Interface variants of an antibody Fv against a Limosilactobacillus fermentum alpha/beta hydrolase fold-3 domain-containing protein

The surface that the antibody covers on this alpha/beta hydrolase fold-3 domain-containing protein is made of strands and a neighbouring helical stretch. The heavy-chain loops lie mainly over the strands, and the light-chain loops meet the helical stretch and the residues around it. All structures and binding outcomes described here are computed, not measured.

Target sequence: MNSRRVIKQDVWIERPDHSNLRLAIFRAKQVATKHPATGILWLHGGGYALETAENALVYAEQLVADGRSVMVAPEYTTSALAPYPAALDDCYLALTWLRDNATRFGVNPNQLVVGGDSAGEGLTAAVCLRARDQGDVKIDW

Starting antibody: VH: QVQLVQSGAEVKKPGASVKVSCKAFGYISETYIIHWVRQAPGQGLEWVGWILISSGKTNYAQKFQGRVTMTRDTSISTAYMELSRLRSDDTAVYYCARLNMIPQILDIWGQGTMVTVSS VL: DIQMTQSPSSVSASVGDRVTIACRASESIIRALNWYQQRPGKAPQLLIYAASKLHSGVPSRFSGSGSGTDFTLTINSLQPEDFATYYCQQDLDEPWTFGGGTKLEIK

Predicted starting complex, target first:
């Protein structure tokens, strides 16, 4: 699902239990500036994987289309499917993927931000606290 | 530590089909992606497509769409690539490779399977 | 499809030399560029990913650089075991595509 200015790509990464986590990656069609982009981990509200593609695309058009950001939206396990900490674990795994693949997409791994709406706002805080406590991913607030 | 072991060399006539296997050793996981890449004698590398082992979802290069089928048998940790309606320019070594998730790279390759298509 | 062009197609060099191999993409691939070494009769082996990141176990004499459309692989202090063919490959967009290869011959 692509807009005129934004490209969406899906990747699948492996959870510790060997199941797959889908990540939707949004980037500008016009790529490469002389300055590294900001990496955005976007945590959808509403909790439903299919809806993240449509909702995330709206935000991606606003945040990503100018080529200064790349957005990653995980299809995280909702509370309807598994209790805490499943969603947080999925979001954090997606954050580590973004850190480790930042260079491939022209993203500065020291310019990672986490955002979301509705239920995603609570996960945003939780992801940031885990990153601080573990010290393995640097987040710009 | 994953090893990918492929089936042995095949000689086929034009119009036939070939099915190459790629068996994973070293862990039991069914959740990785296997890519297939071929190399004609004395030539470069050409991407064929991939299969997500957990679901069987595939994606093929358009050049091969309609002629290639990738499948798997999770009970024996084996991926397959079948190429139909073979022609002489399908003569190549066919490699399987595992996509590592973090970072996303093709880090483990099978030894290759030579498929020769001749009349 | 994104076309990848390598140059030169072959190069002869002596042990201890510095060798540079170029790779050009037909459109920007950002830094989604991998380098592989392939020895005769063997499968390709990953050397460099994301244009400049050294894969685990690869000697530090290998380095990669570039972004956008122009990339290089550099081998400092060439060793006899570096006799091989080298391929660049983009993984930004499917179909993933490879350069035509550069055969490195040791004099």
């Amino acid at each position: 699902m692509n807009s005129r200015r934004v490209i969406k790509q899906d990747v699948w990464i492996e959870r510790p239990d060997h199941s797959n986590l889908r990540l939707a990656i949004f980037r500008a069609k016009q790529v490469a500036t002389k300055h590294p982009a900001t990496g955005i981990l976007w945590l959808h509200g509403g909790g439903y994987a299919l809806e993240t593609a449509e909702n995330a695309l709206v935000y991606a058009e606003q945040l990503v289309a100018d080529g200064r950001s790349v957005m990653v939206a995980p299809e995280y396990t909702t509370s309807a499917l598994a209790p805490y900490p499943a969603a947080l674990d999925d979001c954090y795994l997606a954050l580590t993927w973004l850190r480790d693949n930042a260079t491939r997409f022209g993203v500065n791994p020291n310019q990672l931000v986490v955002g979301g709406d509705s239920a995603g706002e609570g996960l945003t805080a939780a992801v940031c606290l885990r990153a601080r406590d573990q010290g393995d991913v640097k987040i710009d607030w | 530590q994953v090893q990918l072991v492929q089936s042995g060399a095949e000689v086929k006539k034009p119009g036939a089909s070939v099915k190459v296997s790629c068996k994973a050793f070293g862990y039991i996981s069914e959740t990785y992606i296997i890519h297939w890449v071929r190399q004609a004698p004395g030539q470069g590398l050409e991407w064929v497509g991939w299969i997500l082992i957990s679901s069987g979802k595939t994606n093929y290069a358009q050049k091969f769409q309609g002629r290639v089928t990738m499948t798997r048998d999770t009970s024996i940790s084996t991926a397959y690539m079948e190429l139909s309606r073979l022609r002489s320019d399908d003569t190549a070594v066919y490699y399987c490779a595992r996509l590592n998730m973090i970072p996303q790279i093709l880090d483990i390759w099978g030894q290759g399977t030579m498929v020769t298509v001749s009349s | 499809d994104i076309q990848m062009t390598q140059s030169p197609s072959s190069v002869s060099a002596s042990v201890g030399d510095r060798v540079t191999i170029a790779c050009r993409a037909s459109e920007s691939i950002i830094r989604a560029l991998n380098w592989y070494q392939q020895r005769p009769g063997k499968a390709p082996q990953l050397l460099i990913y994301a244009a400049s990141k050294l894969h685990s176990g690869v000697p530090s004499r290998f380095s990669g650089s570039g972004s956008g459309t122009d990339f290089t692989l550099t081998i400092n202090s060439l060793q006899p075991e570096d006799f091989a063919t080298y391929y660049c490959q983009q993984d930004l967009d499917e179909p993933w595509t490879f350069g035509g290869g550069t055969k490195l011959e040791i004099k």

Residues are numbered sequentially along each chain, not by an antibody convention.

The first design carries light-chain A50L in CDR-L2, where alanine rests against target T103 and R104. Following this mutation, the complex is predicted to be less stable. The variant cannot be placed reliably on the target, so no contacts explain the loss. The starting antibody is retained.

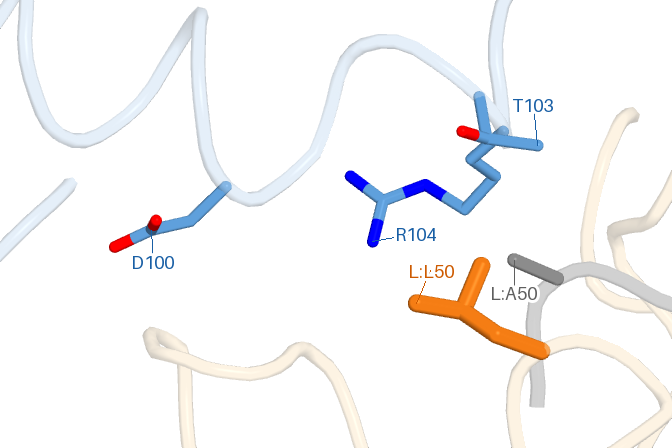
Light-chain A50L, with the old side chain in gray, the new one in orange and target D100, T103 and R104 in blue. The close-ups each come from a single predicted structure, whose polar contacts are dashed; the text follows the consensus of the predictions, so the two can differ.

Heavy-chain S54N replaces a CDR-H2 serine that hydrogen-bonds to target N20. The mutation helps predicted binding, making this the best design so far. Asparagine bonds instead to the backbone of target H18, which its longer side chain may reach more easily.

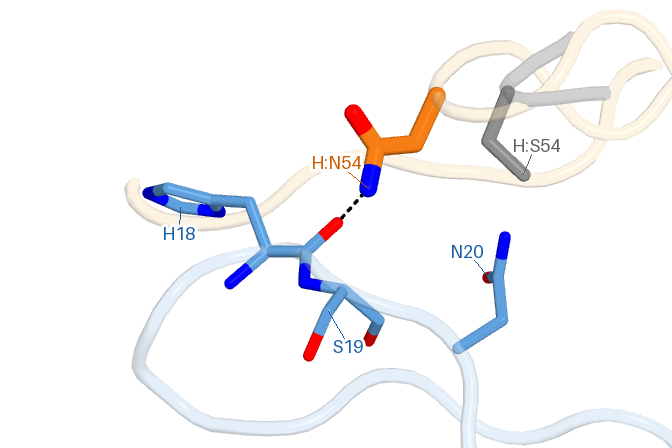
Heavy-chain S54N beside target H18, S19 and N20.

Heavy-chain S55Y and Q104E are next combined with light-chain D91Y. The serine grazes target N20, the glutamine has a backbone hydrogen bond to target N101, and the aspartate holds target R104 through packing, a backbone hydrogen bond and a salt bridge. The modelled grip loosens greatly, leaving no dependable pose, and the mutations are dropped. Loss of the salt bridge is a plausible cause, although no single change is isolated.

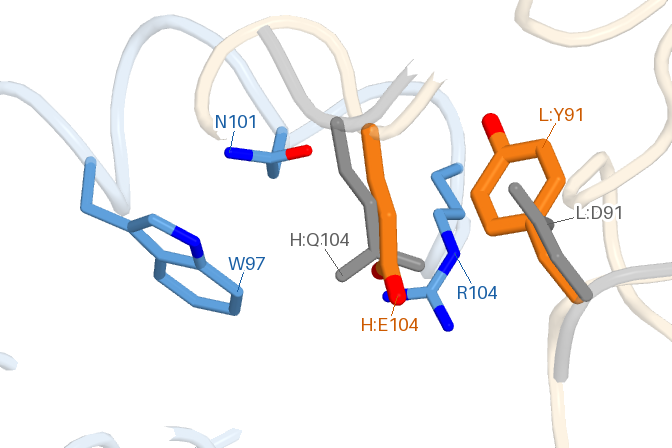
Heavy-chain Q104E and light-chain D91Y, overlaid on the earlier pose, with target W97, N101 and R104.

Heavy-chain L52T alters a CDR-H2 leucine lying against target W12 and N20. It renders the antibody far less sticky in the prediction and is not kept. No clear binding arrangement emerges, but threonine is probably too short and polar to cover the tryptophan ring as leucine does.

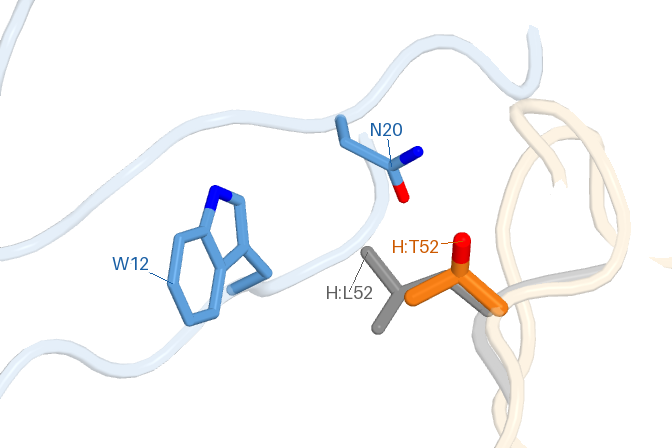
Heavy-chain L52T, overlaid on the earlier pose, with target W12 and N20.

Another design joins heavy-chain T31V to light-chain I29L and R31Y. The threonine contacts target E14 and H18 and hydrogen-bonds to E14, while the isoleucine only brushes target R104. The arginine lies along target T103 and R104, bonding backbone to backbone with the latter. Following these mutations, the computed complex is far less stable, and all are discarded. Without a trustworthy pose, the loss cannot be traced to any one of them.

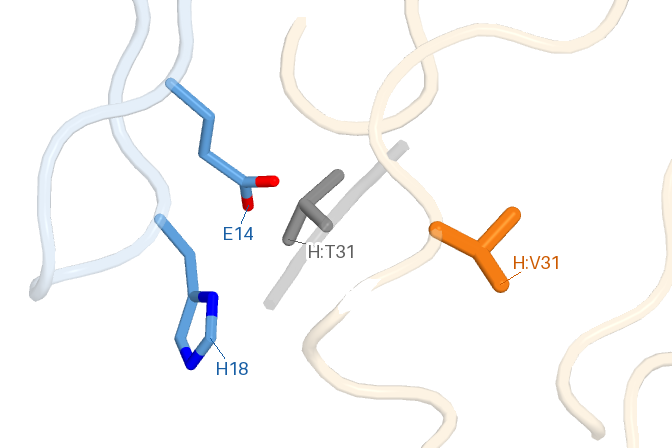
Heavy-chain T31V, overlaid on the earlier pose, with target E14 and H18.

Heavy-chain L52K and N54S come together with light-chain D91T. They replace the leucine on target W12 and N20, the asparagine bonded to target H18 and the aspartate paired with target R104. The combination badly hurts predicted binding and is set aside. Its placement is uncertain, though putting a charge in a hydrophobic contact and removing a salt bridge could both contribute.

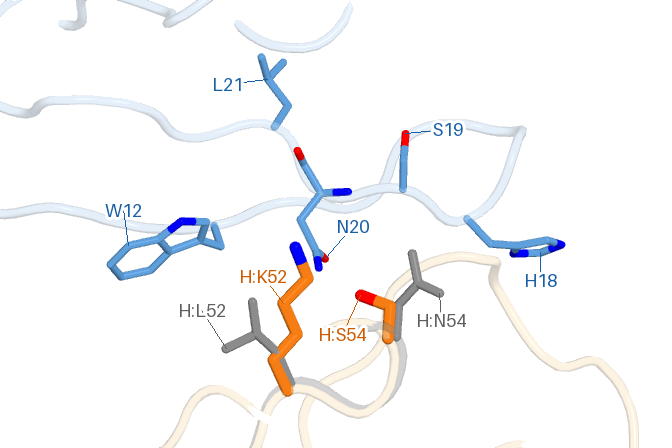
Heavy-chain L52K and N54S, overlaid on the earlier pose, with target W12, H18, S19, N20 and L21.

Light-chain I30L changes a CDR-L1 isoleucine that nestles against target V31 and F105. The predicted grip loosens sharply, so isoleucine stays. The variant has no reliable pose, but since the two side chains are equal in size and both hydrophobic, the result suggests that branching matters here.

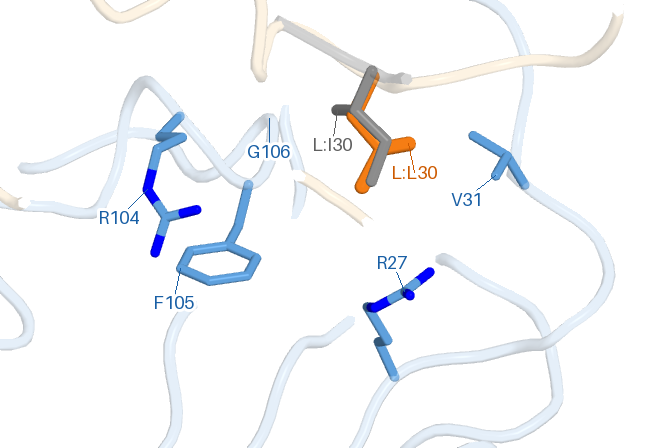
Light-chain I30L among target R27, V31, R104, F105 and G106.

Light-chain R31N exchanges the arginine that runs along target T103 and R104. The antibody is expected to be much less sticky, and the mutation is rejected. New contacts cannot be assigned with confidence, but asparagine may be too short to cover the same surface.

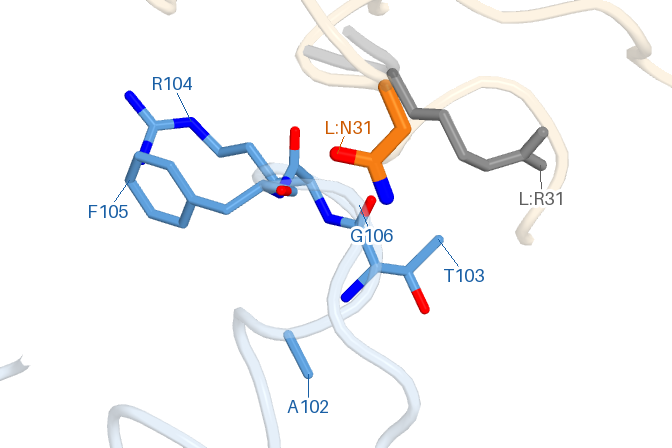
Light-chain R31N, overlaid on the earlier pose, with target A102 through G106.

Heavy-chain T31A and N54S are then combined with light-chain I29V. Beforehand, the threonine touches target E14 and H18 and bonds to E14, the asparagine bonds to the target H18 backbone, and the isoleucine skims target R104. Following these mutations, the modelled complex is far more stable, and this becomes the best design so far.

Alanine gives up the bond to target E14 but still touches E14 and H18, and its backbone bonds to target N20. The restored serine also bonds to N20, which heavy-chain L52 no longer contacts, while valine remains marginal to target R104. A smaller residue may let CDR-H1 settle closer to the strands, but the gain belongs to the three mutations together.

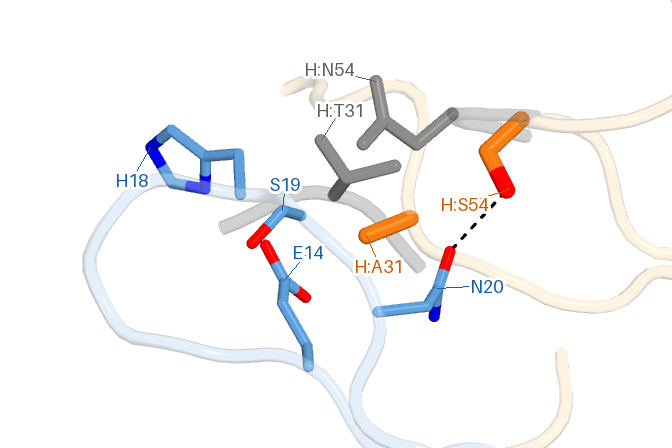
Heavy-chain T31A and N54S with target E14, H18, S19 and N20.

Heavy-chain P103H replaces a CDR-H3 proline in faint contact with target D100 and N101. It helps predicted binding and is carried forward in the best design so far. Histidine itself only grazes target D100, N101 and R104, but contacts shift elsewhere. Heavy-chain I33 now meets target W12, and heavy-chain M101 meets target E14. Heavy-chain I102 trades its packing against target W97 and D100 for a backbone hydrogen bond to W97, and heavy-chain Q104 loses its backbone bond to target N101. Removing the proline may allow the loop to reseat.

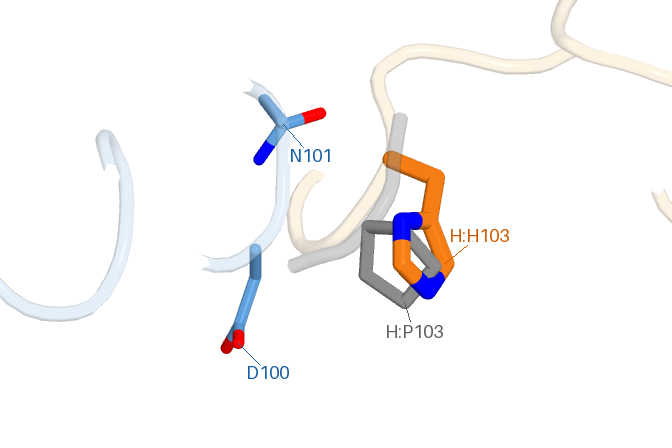
Heavy-chain P103H near target D100 and N101.

Heavy-chain K57Y substitutes a CDR-H2 lysine that leans on target W12. The computed grip neither tightens nor loosens appreciably, and lysine is retained. Tyrosine also leans on W12, and heavy-chain I28 gains contact with target H18. An aromatic ring and the hydrocarbon part of lysine apparently serve about equally well.

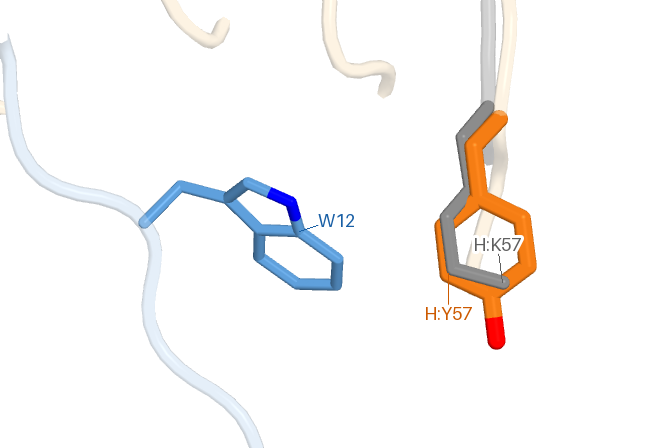
Heavy-chain K57Y beside target W12.

Light-chain R31Y is now made alone, at the arginine that contacts target T103 and R104. It leaves the antibody about as sticky as before in the model and is not adopted. Tyrosine covers both residues and reaches target G106, but the backbone bond to R104 disappears, as does the contact of light-chain A50 with R104. These changes may offset each other. The result also hints that tyrosine alone does not explain the loss in the earlier combination, although the background differs.

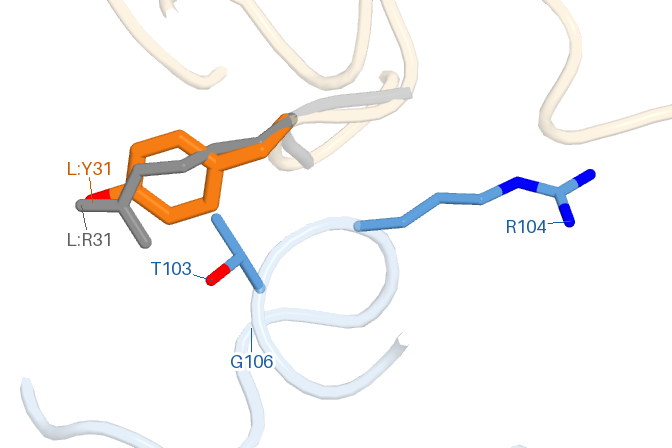
Light-chain R31Y with target T103, R104 and G106.

Heavy-chain Y27R changes a CDR-H1 tyrosine with no persistent target contact. Following the mutation, the predicted complex is about equally stable, and tyrosine stays. Arginine likewise finds no lasting partner, which probably explains the tolerance, although heavy-chain M101 loses touch with target E14.

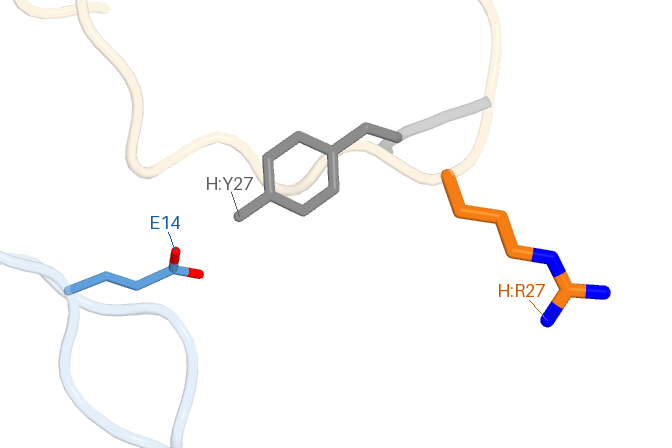
Heavy-chain Y27R, shown with target E14.

Heavy-chain Y27N, A31Y and H103N are made together. The tyrosine has no regular partner, the alanine fits against target E14, H18 and S19, and the histidine skims target D100, N101 and R104. The set hurts predicted binding and is not kept. Heavy-chain N27 and Y31 make no lasting contact, heavy-chain N103 only brushes target N101, and heavy-chain M101 loses a backbone bond to target W97. Tyrosine may be too large for the space alanine occupies, though the other mutations could share responsibility.

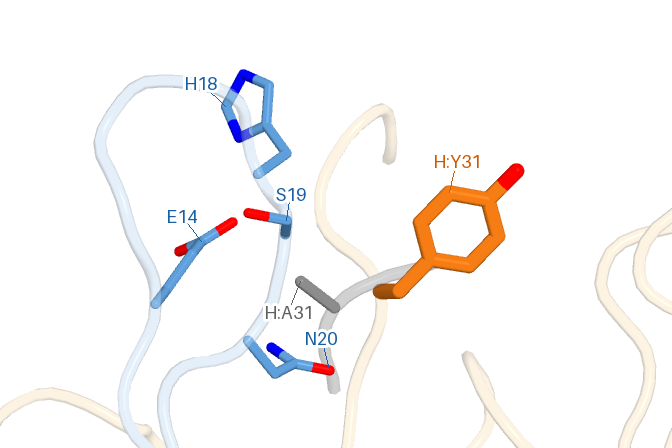
Heavy-chain A31Y with target E14, H18, S19 and N20.

Heavy-chain S29Y and Q104Y are combined with light-chain A50W. The serine touches target H18, the glutamine lies against target V11 and W97 and bonds to the W12 backbone, and the alanine touches target R104. The modelled grip is essentially unchanged, so the best design so far stands. Heavy-chain Y29 keeps the H18 contact, heavy-chain Y104 keeps V11 and the W12 bond but not W97, and light-chain W50 reaches target N101 as well as R104. Heavy-chain I102 loses its bond to target W97, and light-chain R31 its packing against target R104. Gains and losses may cancel, and the tolerance of tryptophan here argues against size alone explaining the light-chain A50L result.

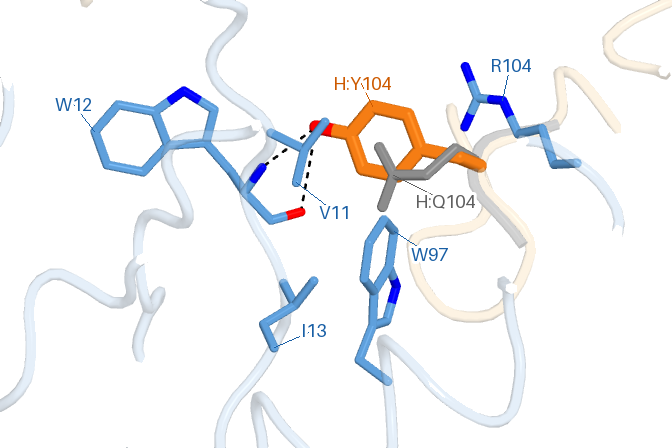
Heavy-chain Q104Y with target V11, W12, I13, W97 and R104.

The best design overall carries heavy-chain T31A and P103H and light-chain I29V, with heavy-chain position 54 back at serine. It is predicted to bind far better than the starting antibody, and its interface is modelled with confidence.

Final sequence: VH: QVQLVQSGAEVKKPGASVKVSCKAFGYISEAYIIHWVRQAPGQGLEWVGWILISSGKTNYAQKFQGRVTMTRDTSISTAYMELSRLRSDDTAVYYCARLNMIHQILDIWGQGTMVTVSS VL: DIQMTQSPSSVSASVGDRVTIACRASESVIRALNWYQQRPGKAPQLLIYAASKLHSGVPSRFSGSGSGTDFTLTINSLQPEDFATYYCQQDLDEPWTFGGGTKLEIK

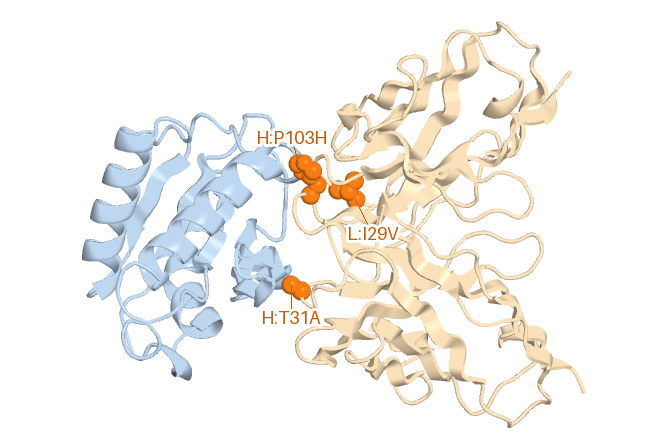
The whole final complex, with the target in pale blue, the antibody in pale orange and side chains that differ from the start as orange spheres.

On the strands, the predictions favor hydrophobic cover for target W12 from heavy-chain I33, W50, L52 and M101, with lysine or tyrosine at heavy-chain position 57. They favor a small polar hydrogen-bonding residue at heavy-chain position 54 and, on evidence from combinations only, alanine at heavy-chain position 31 against target E14, H18 and S19. In CDR-H3, histidine is preferred to proline at position 103, with the loop backbone bonding to target W97 and N101.

Around the helical stretch, the favored design pairs light-chain D91 and D93 with target R104 and R27, respectively. It places light-chain I30 against target V31 and F105, and a large side chain, arginine or tyrosine, suits light-chain position 31. The predictions argue against heavy-chain L52T and light-chain I30L, R31N and A50L, each unfavorable alone. Less certainly, because these changes occur only in combinations, they also discourage replacing light-chain D91, placing lysine at heavy-chain position 52, or placing valine or tyrosine at heavy-chain position 31.